A helical minibinder against a Mycobacteriales thioesterase

A tryptophan sits on a loop of the target, a thioesterase family protein from Mycobacteriales, where both its ring and its backbone are within reach of a binder. The site around it takes in further loops, hydrophobic helical surfaces and the end of the chain. The structures and outcomes described here all come from computation, and none has been measured.

Target sequence: MSGQAGGRSESGGQAGGRSESGSPFQDLTTLERQGDDVFGATIADTWTIGPKVHGGAMMALCGAAAEQRLAVPDVLPLAVSANYLNAPDPGPVTLETVVRKQGRRVSHVDVVLSQNGKPAVRAVVTLGVPDSQAPRHTVGSSSMSASPPDDASAVAAGHPMAEIVHVATGCDMRIDPSSAHFLTGAVGESEIRLWVRPRPDDEADPTTAALFAIMTGDISPPATMNRGMFGWAPTVQLTTYLRRRPAPGWLRVVASSTVIGETWFEEDHTVVDSTGAVVVQSRQLAMVPFN

Starting binder, 81 residues: DVKYEIMNLMYEAAYGPPGFKDDLTPEEFELLEEIVKLLKEAFKLLKKLEDGDDEDKEEIKKKMRKIAKEIKKKIKELRAL

Folding the sequences together gives this model.
């Protein structure tokens, strides 16, 4: 029988003691060094929506390549700016890095993610040590509860939506139904709210947890779906900031769009950790679906 | 459950053909427009299903299943181009 993602016949998807220690996001971001400036990764079927690799997962991979290229303790991607050229299939990819500057406080690394010689993502990664002390100033961070309420819509393995939203099988995702108007055929605000949490073993590794938070800068369904706009809405450009290392616990994601034009829309994500700290901010430019 | 089938097709359609839209062929563009029309029809039925009385729900689901089948066929055609 044909194998699925991971090709496991006794699959870790079953309840089991030691086998539950899987770390699917760490598996994604564990790169194989193939040269001084070149890394390999294998993207499992987990990190897809439909047949296509998730844009946030690719952004996290580019961040991981830049971080490993520098290999400086405590230095993480602070900003990842990605241009999406093609959507690769699951499977092997190559990440080529160019160090543009390695400074004491700020470094810059260019990354190209390719599959079969075809560039899929070009990223510019800015690296440094994230802030760790209380902010000198902040405005309110989130109206979402620190953990999902009982009525949050889980999207998990076995749920029918996980048959297409495969990324939901690699983490725990809970959608606020009051913000997901498309789920009931309604039209509403262009804002979607969700809780996301990595698997325990992924959460336990600080670098993996930070890269996971970066991925959640692109984790929401497109805000256009809340406006009754369906069809192809490709992300063309995405910039994500890592503001601090996330604390363990649920990430509270608010995704919103301010202007949906005739051709283009932007979508922001603000990601707040379990302590109430803003850990990720992102903005993307995407194409409005045909109507 | 046909509700979730329609939602999955909304997601799948949002992640259309690879590459940038400027390179779409006329056939790809036409298929995408047809898929969008069917999704809009299914979306209206979804609202009726959520708002409607119990007597109409099975008829609405039957219509939604027919539309879902047509959307799946067109997505497969699109991916084969």
């Amino acid at each position: 029988m044909s194998g699925q993602a991971g090709g496991r016949s006794e699959s870790g998807g079953q309840a089991g003691g030691r086998s539950e220690s899987g770390s699917p996001f760490q598996d994604l971001t564990t790169l194989e060094r193939q040269g001084d400036d070149v890394f390999g990764a294998t993207i499992a079927d987990t990190w897809t929506i439909g047949p296509k690799v998730h844009g946030g997962a690719m952004m996290a991979l580019c961040g991981a390549a830049a971080e490993q290229r520098l290999a400086v303790p405590d230095v993480l991607p602070l900003a990842v700016s990605a241009n999406y050229l093609n959507a690769p299939d699951p499977g092997p990819v190559t990440l080529e890095t160019v160090v543009r500057k390695q400074g004491r406080r700020v470094s810059h690394v260019d990354v190209v993610l390719s599959q079969n010689g075809k560039p899929a993502v070009r990223a510019v990664v800015t690296l440094g040590v994230p802030d760790s002390q209380a902010p000198r100033h902040t405005v309110g961070s989130s109206s979402m509860s620190a953990s999902p309420p009982d009525d949050a819509s889980a999207v998990a393995a076995g749920h029918p939506m996980a048959e297409i939203v495969h990324v939901a099988t690699g983490c725990d995702m809970r959608i606020d139904p009051s913000s997901a108007h498309f789920l009931t055929g309604a039209v509403g605000e262009s804002e979607i709210r969700l809780w996301v949490r990595p698997r325990p073993d992924d959460e336990a590794d600080p670098t993996t947890a930070a890269l996971f938070a970066i991925m959640t800068g692109d984790i929401s369904p497109p805000a256009t779906m809340n406006r009754g706009m369906f069809g192809w809405a490709p992300t063309v450009q995405l910039t994500t900031y890592l503001r601090r290392r996330p604390a363990p616990g649920w990430l509270r994601v608010v995704a919103s769009s301010t202007v949906i034009g005739e051709t283009w829309f932007e979508e922001d994500h603000t990601v707040v950790d379990s302590t109430g700290a803003v850990v990720v901010q992102s903005r993307q430019l995407a194409m409005v679906p045909f109507n | 459950d046909v509700k979730y089938e329609i939602m999955n097709l909304m997601y799948e359609a949002a992640y259309g053909p690879p590459g940038f839209k400027d390179d779409l062929t006329p056939e790809e563009f036409e298929l995408l427009e047809e898929i969008v029309k069917l999704l809009k029809e299914a979306f209206k039925l979804l609202k009726k299903l959520e708002d409607g009385d119990d007597e109409d729900k099975e008829e609405i689901k039957k219509k939604m299943r027919k539309i879902a089948k047509e959307i799946k066929k067109k997505i497969k055609e699109l991916r084969a181009l």

In the starting complex, the binder's first helix runs from target P160 and M161 to W232 and A233, whose backbones form hydrogen bonds with binder A13 and A14. A loop leads past W232 into the second helix, which lies along target F290, F230 and T184. Each mutant is compared with the reference, the best design so far, and its mutations are carried forward only if it becomes the new reference.

The P17S+F29A mutant looks like neither a better nor a worse binder than the reference in the prediction. Serine keeps the loop's contact with target W232, while alanine in the second helix hardly reaches F290, which the phenylalanine covered. Neither original side chain seems essential, and the reference stands.

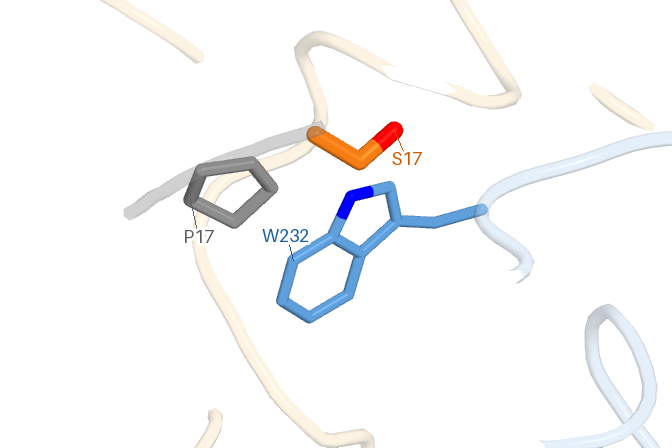
P17S is shown beside target W232, with the old side chain gray, the new one orange and target residues blue. The close-ups each come from a single predicted structure, whose polar contacts are dashed; some don't hold up in repeat predictions, and the text doesn't count them.

Following M10A+Y11F, the binder is predicted to bind more tightly, and it becomes the reference. In the first helix, alanine largely gives up the methionine's contacts with target M225 and F230. The ring at 11, now without its hydroxyl, keeps M161, V165 and P221, leaves I49, and reaches F182 and M225. A wholly nonpolar ring plausibly suits this greasy pocket, and the smaller neighbor may give it room, though the two effects cannot be separated.

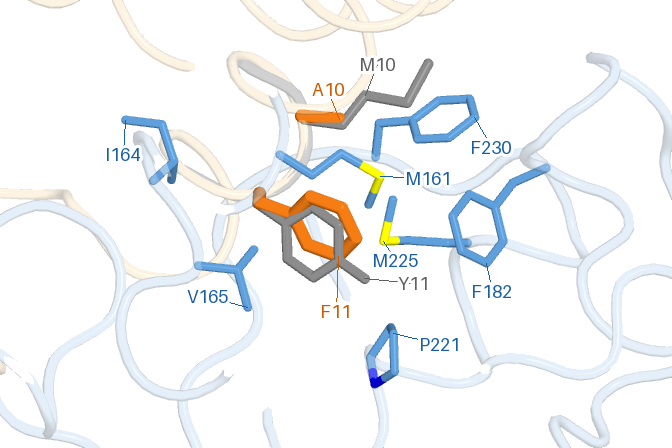
Y11F and M10A are shown with target M161, F182, P221, M225 and F230.

For G16K+L46V, the model expects binding to fall sharply. The loop glycine only brushed target P51, and lysine finds no lasting partner. In the second helix, the shorter valine keeps G185 but loses T184, and binder F43 loses target F182. The cost may lie in this thinner packing or in replacing a glycine that lets the chain turn.

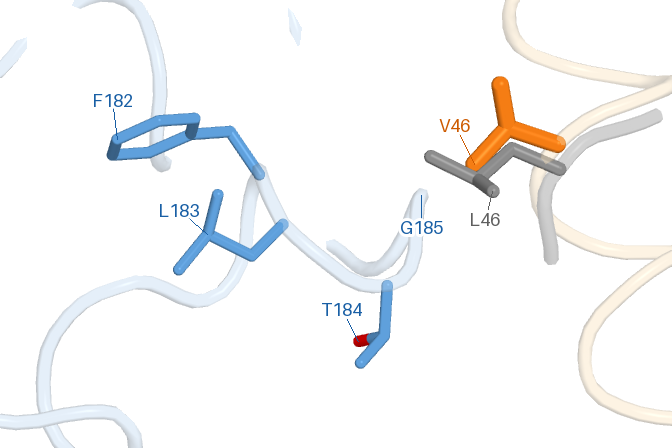
L46V is shown with target F182, L183, T184 and G185.

The N8F+E50Q mutant looks like a worse binder in the prediction. Binder N8, in the first helix, forms a hydrogen bond to the backbone of target P160 and touches M161 and I164. Phenylalanine instead lies against E163 and I164, the binder shifts, and the backbone bond from its A14 to target A233 disappears. Position 50, in the second helix, touches T184 either way. The ring may be too bulky here.

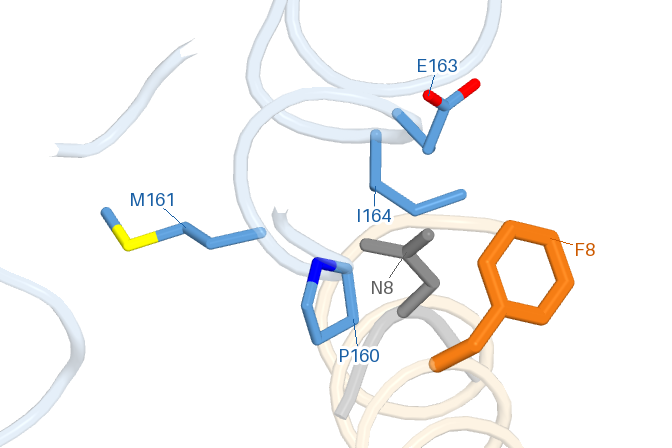
N8F is shown with target P160, M161, E163 and I164.

Following Y15R+L24Y, the binder is expected to bind less tightly. At the end of the first helix, arginine keeps target I49 and bonds to the V53 backbone, but loses the tyrosine's contact with P222. In the loop, Y24 only grazes W232, whereas leucine rested on F290. The new hydrogen bond apparently does not repay the lost hydrophobic contacts.

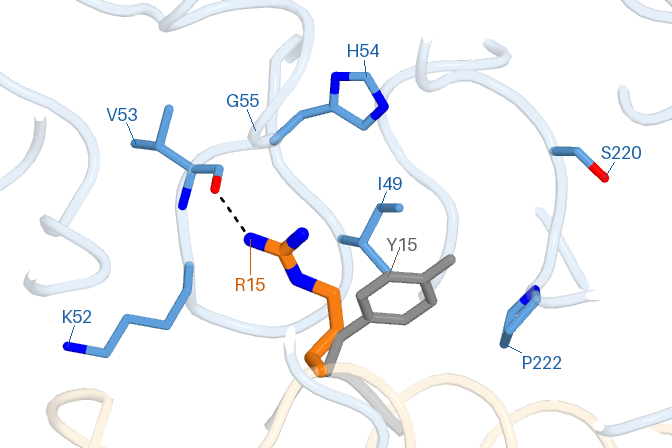
Y15R is shown with target I49, V53 and P222.

For N8D+A14V, the model expects a steep fall in binding. Aspartate loses the bond to target P160 and puts a negative charge near E163, where repulsion is likely. Valine at 14 keeps the backbone bond to A233 and adds contact with P222 and M225, but binder Y15 loses P222, which suggests crowding. Either mutation could be responsible.

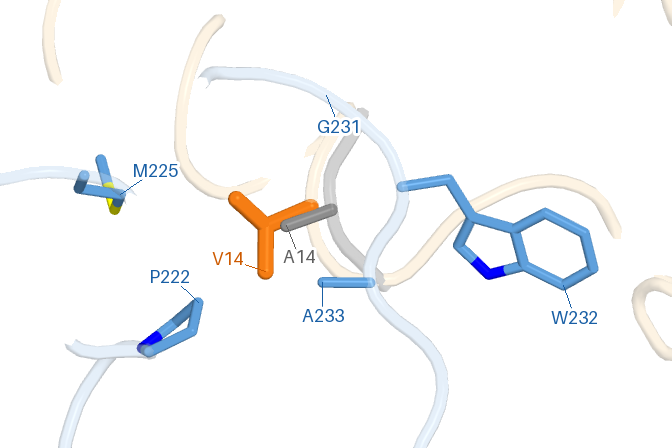
A14V is shown with target P222, M225, W232 and A233.

The N8I+E50Q mutant is computed to bind about as well as the reference. Isoleucine trades the asparagine's hydrogen bond for nonpolar contact along target P160, E163 and I164, and binder Y4 gains a bond to E163. Q50 again touches T184. Because N8F+E50Q differs only at position 8, isoleucine evidently fits there better than phenylalanine.

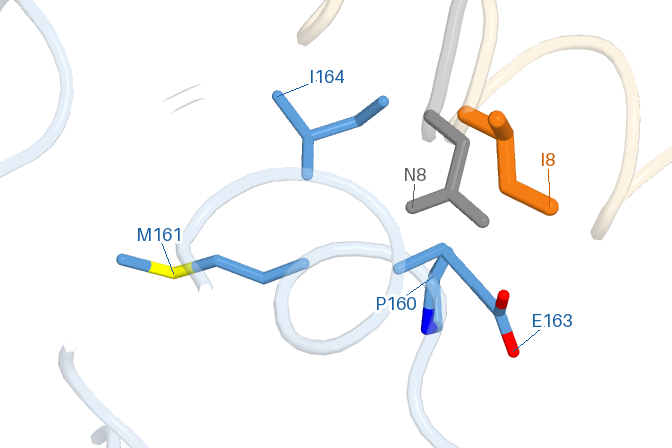
N8I is shown with target P160, M161, E163 and I164.

Following N8V+F43M, the binder is predicted to hold the target more tightly, and this mutant becomes the reference. Valine touches the same target residues as isoleucine did, and binder Y4 again bonds to E163 and reaches G158. In the second helix, methionine at 43 keeps F230 but loses the phenylalanine's contact with F182. A compact nonpolar side chain seems to suit position 8, although the flexible methionine may contribute to the gain.

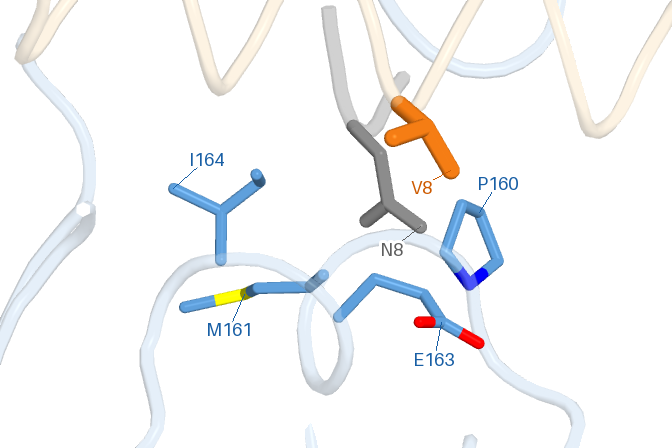
N8V is shown with target P160, M161, E163 and I164.

For E12V+M43L, the model expects binding to drop greatly. In the reference, binder E12 lies against target I164 and M43 against F230. The mutant cannot be placed on the target with any confidence, so there are no new contacts to explain the loss or assign it to either mutation.

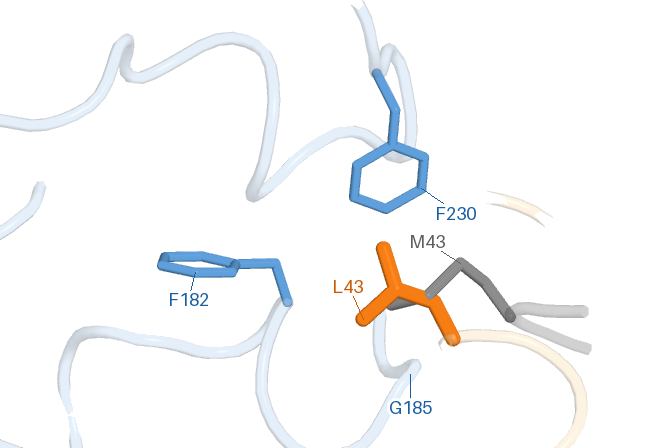
M43L is shown with target F182, G185 and F230.

The M7L+V36N mutant looks like a better binder in the prediction and takes over as the reference. Leucine in the first helix keeps target P160 and L183 while letting go of F182. In the second helix, valine simply rested on F290, whereas asparagine forms a hydrogen bond to its backbone, and binder L32 gains contact with W232. The amide may help secure the end of the target chain, though leucine could share the credit.

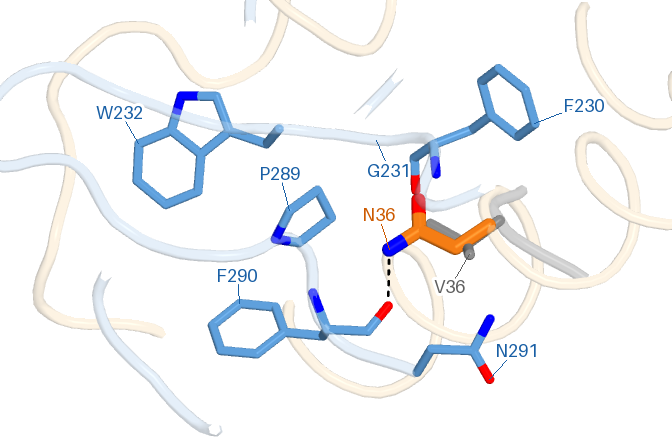
V36N is shown with target F230, W232, F290 and N291.

Following Y4H+P18N+F29E+L32Q, the binder is expected to bind about as tightly as the reference. Histidine, early in the first helix, keeps the tyrosine's bond to target E163 and adds one to the G158 backbone, while losing H159. Loop position 18 has no lasting contact before or after. E29 and Q32 both still touch F290, although Q32 loses W232. This edge of the second helix seems to tolerate polar side chains.

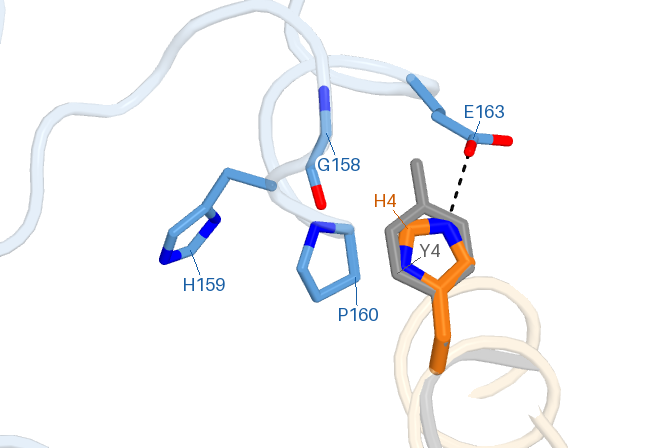
Y4H is shown with target G158, H159, P160 and E163.

For F11R+K37N, the model expects binding to fall a long way. Arginine retains target M161, P221 and M225 but loses the ring's contacts with P160, I164, F182 and L183, and binder Y4 loses its bond to E163. In the second helix, N37 bonds to N291, which lysine scarcely reached. Placing a charge in the hydrophobic pocket is the likelier cause of the loss.

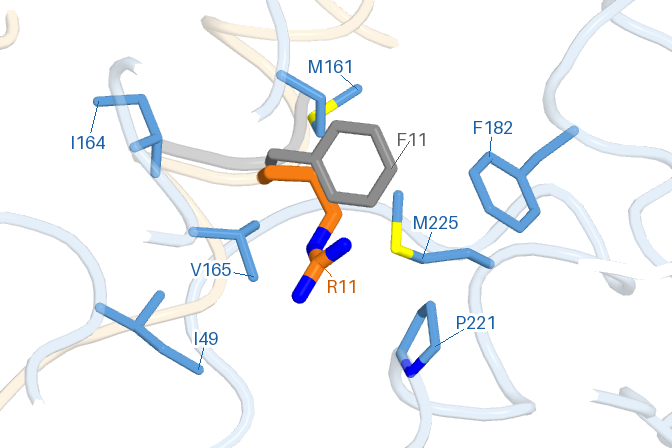
F11R is shown with target M161, I164, F182, P221 and M225.

The Y15M+P18I mutant looks about equal to the reference in predicted binding. Methionine keeps target I49 and V165 and exchanges I164 and P222 for P221. Isoleucine gives loop position 18 a contact with W232 that proline lacked, with no net benefit. Together with the arginine mutant, this suggests that position 15 needs hydrophobic bulk more than a ring.

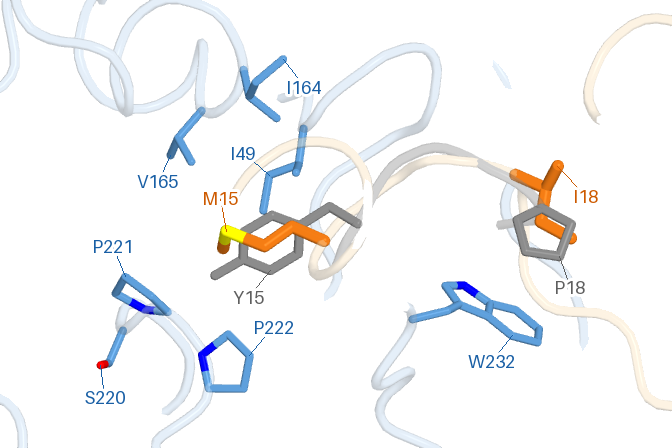
Y15M and P18I are shown with target I49, V165, P221, P222 and W232.

Following P17K+K21Y+L24K+L39F, the binder is predicted to bind far less tightly. Position 17 stays marginal to target W232. Y21 spreads over W232, P234, M287 and F290, bonding to the F290 backbone, where lysine only skimmed W232. However, K24 abandons the leucine's contacts with W232 and F290. F39 meets F230 as leucine did, but further along that helix binder M43 loses target F182 and K47 loses A186. These losses may outweigh the tyrosine's gains.

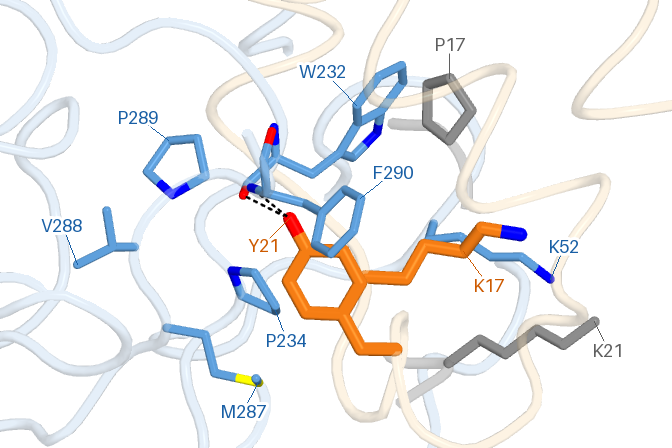
K21Y and P17K are shown with target W232, P234, M287 and F290, the old binder laid onto the new pose.

For L7Y+G16Y, the model expects binding to fall. Y7 keeps target P160 and L183 and adds hydrogen bonds to the backbones of L183 and T184, while Y16 gains only a glancing contact with W232. The second helix loses contacts with F182, G185 and A186, perhaps because the larger ring at 7 displaces it. Replacing G16 may again carry a cost of its own.

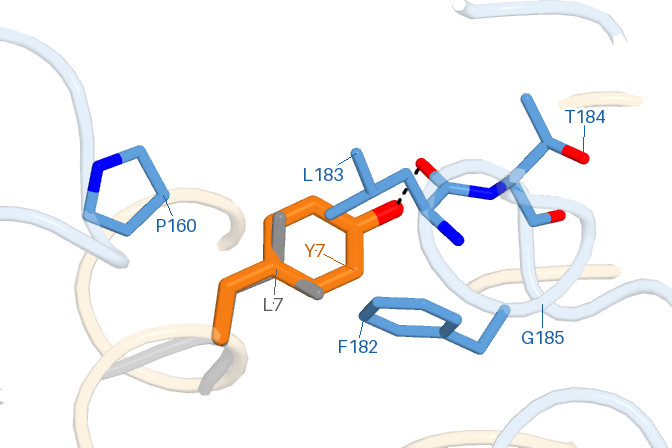
L7Y is shown with target P160, F182, L183, T184 and G185.

The L7M+K40L mutant looks like a worse binder in the prediction. The restored methionine regains target F182 alongside P160 and L183. In the second helix, lysine lightly touched G228, F230 and N291, and leucine grazes only G228. These small changes explain little, although the result is consistent with a preference for leucine at 7 or a long polar side chain at 40.

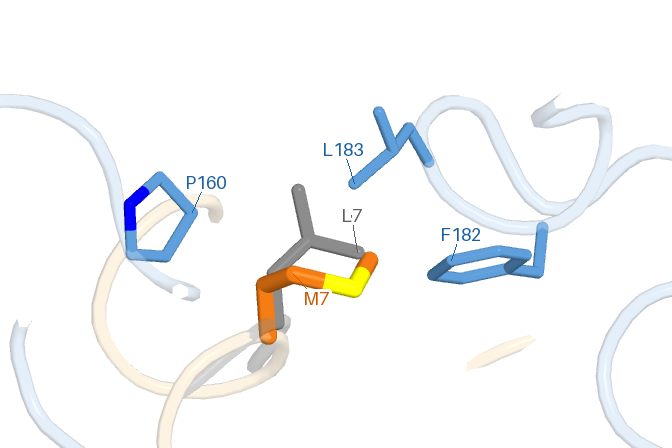
L7M is shown with target P160, F182 and L183.

Following K3R+D22I+L32E+E33K, the binder is expected to bind more tightly, and it becomes the reference. In the loop, D22 had no lasting contact, whereas isoleucine settles against target W232, P234 and M287, and binder F20 also gains W232. In the second helix, E32 keeps F290 but loses W232, and K33 meets F290 and N291, where glutamate made little contact. R3 gives up a faint contact with L183. Covering the hydrophobic patch beside the tryptophan is a plausible source of the gain, though no mutant isolates it.

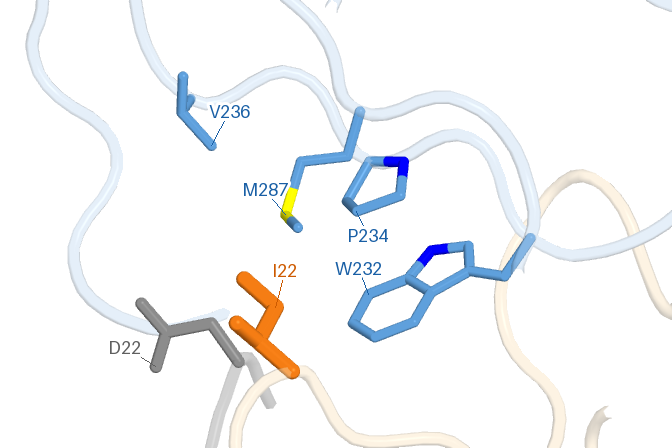
D22I is shown with target W232, P234, V236 and M287.

The best design overall therefore carries K3R+M7L+N8V+M10A+Y11F+D22I+L32E+E33K+V36N+F43M. It is predicted to bind far better than the starting binder, with a confidently modelled interface.

Final binder: DVRYEILVLAFEAAYGPPGFKIDLTPEEFELEKEINKLLKEAMKLLKKLEDGDDEDKEEIKKKMRKIAKEIKKKIKELRAL

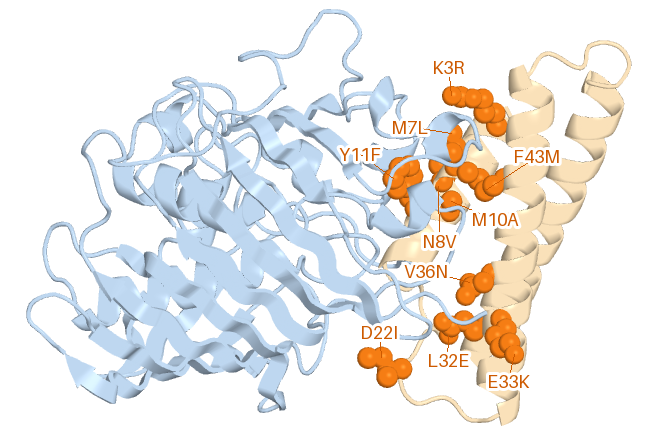
The whole final complex is shown with the target pale blue, the binder pale orange and side chains that differ from the start as orange spheres.

The predictions favor a first helix with a nonpolar ring at 11, in the pocket formed by target M161, F182, P221 and M225. Around it they favor leucine at 7, a compact aliphatic residue at 8, hydrophobic bulk at 15, and tyrosine or histidine at 4 to bond with target E163. Alanines at 13 and 14 hold the backbone bonds to W232 and A233. In the loop, the favored design has isoleucine at 22 against W232 and leucine at 24 against F290. Its second helix offers asparagine at 36 to the F290 backbone, methionine at 43 to F230 and leucine at 46 to T184, while positions 29 and 32 accept polar residues.

The changes to avoid, mostly inferred from combined mutations, are a charge at 11 or 15, an acid or a large ring at 8, and the replacement of binder G16 or L24. E12V+M43L is also strongly disfavored. Extra hydrogen bonds do not appear to rescue a design that gives up hydrophobic packing elsewhere.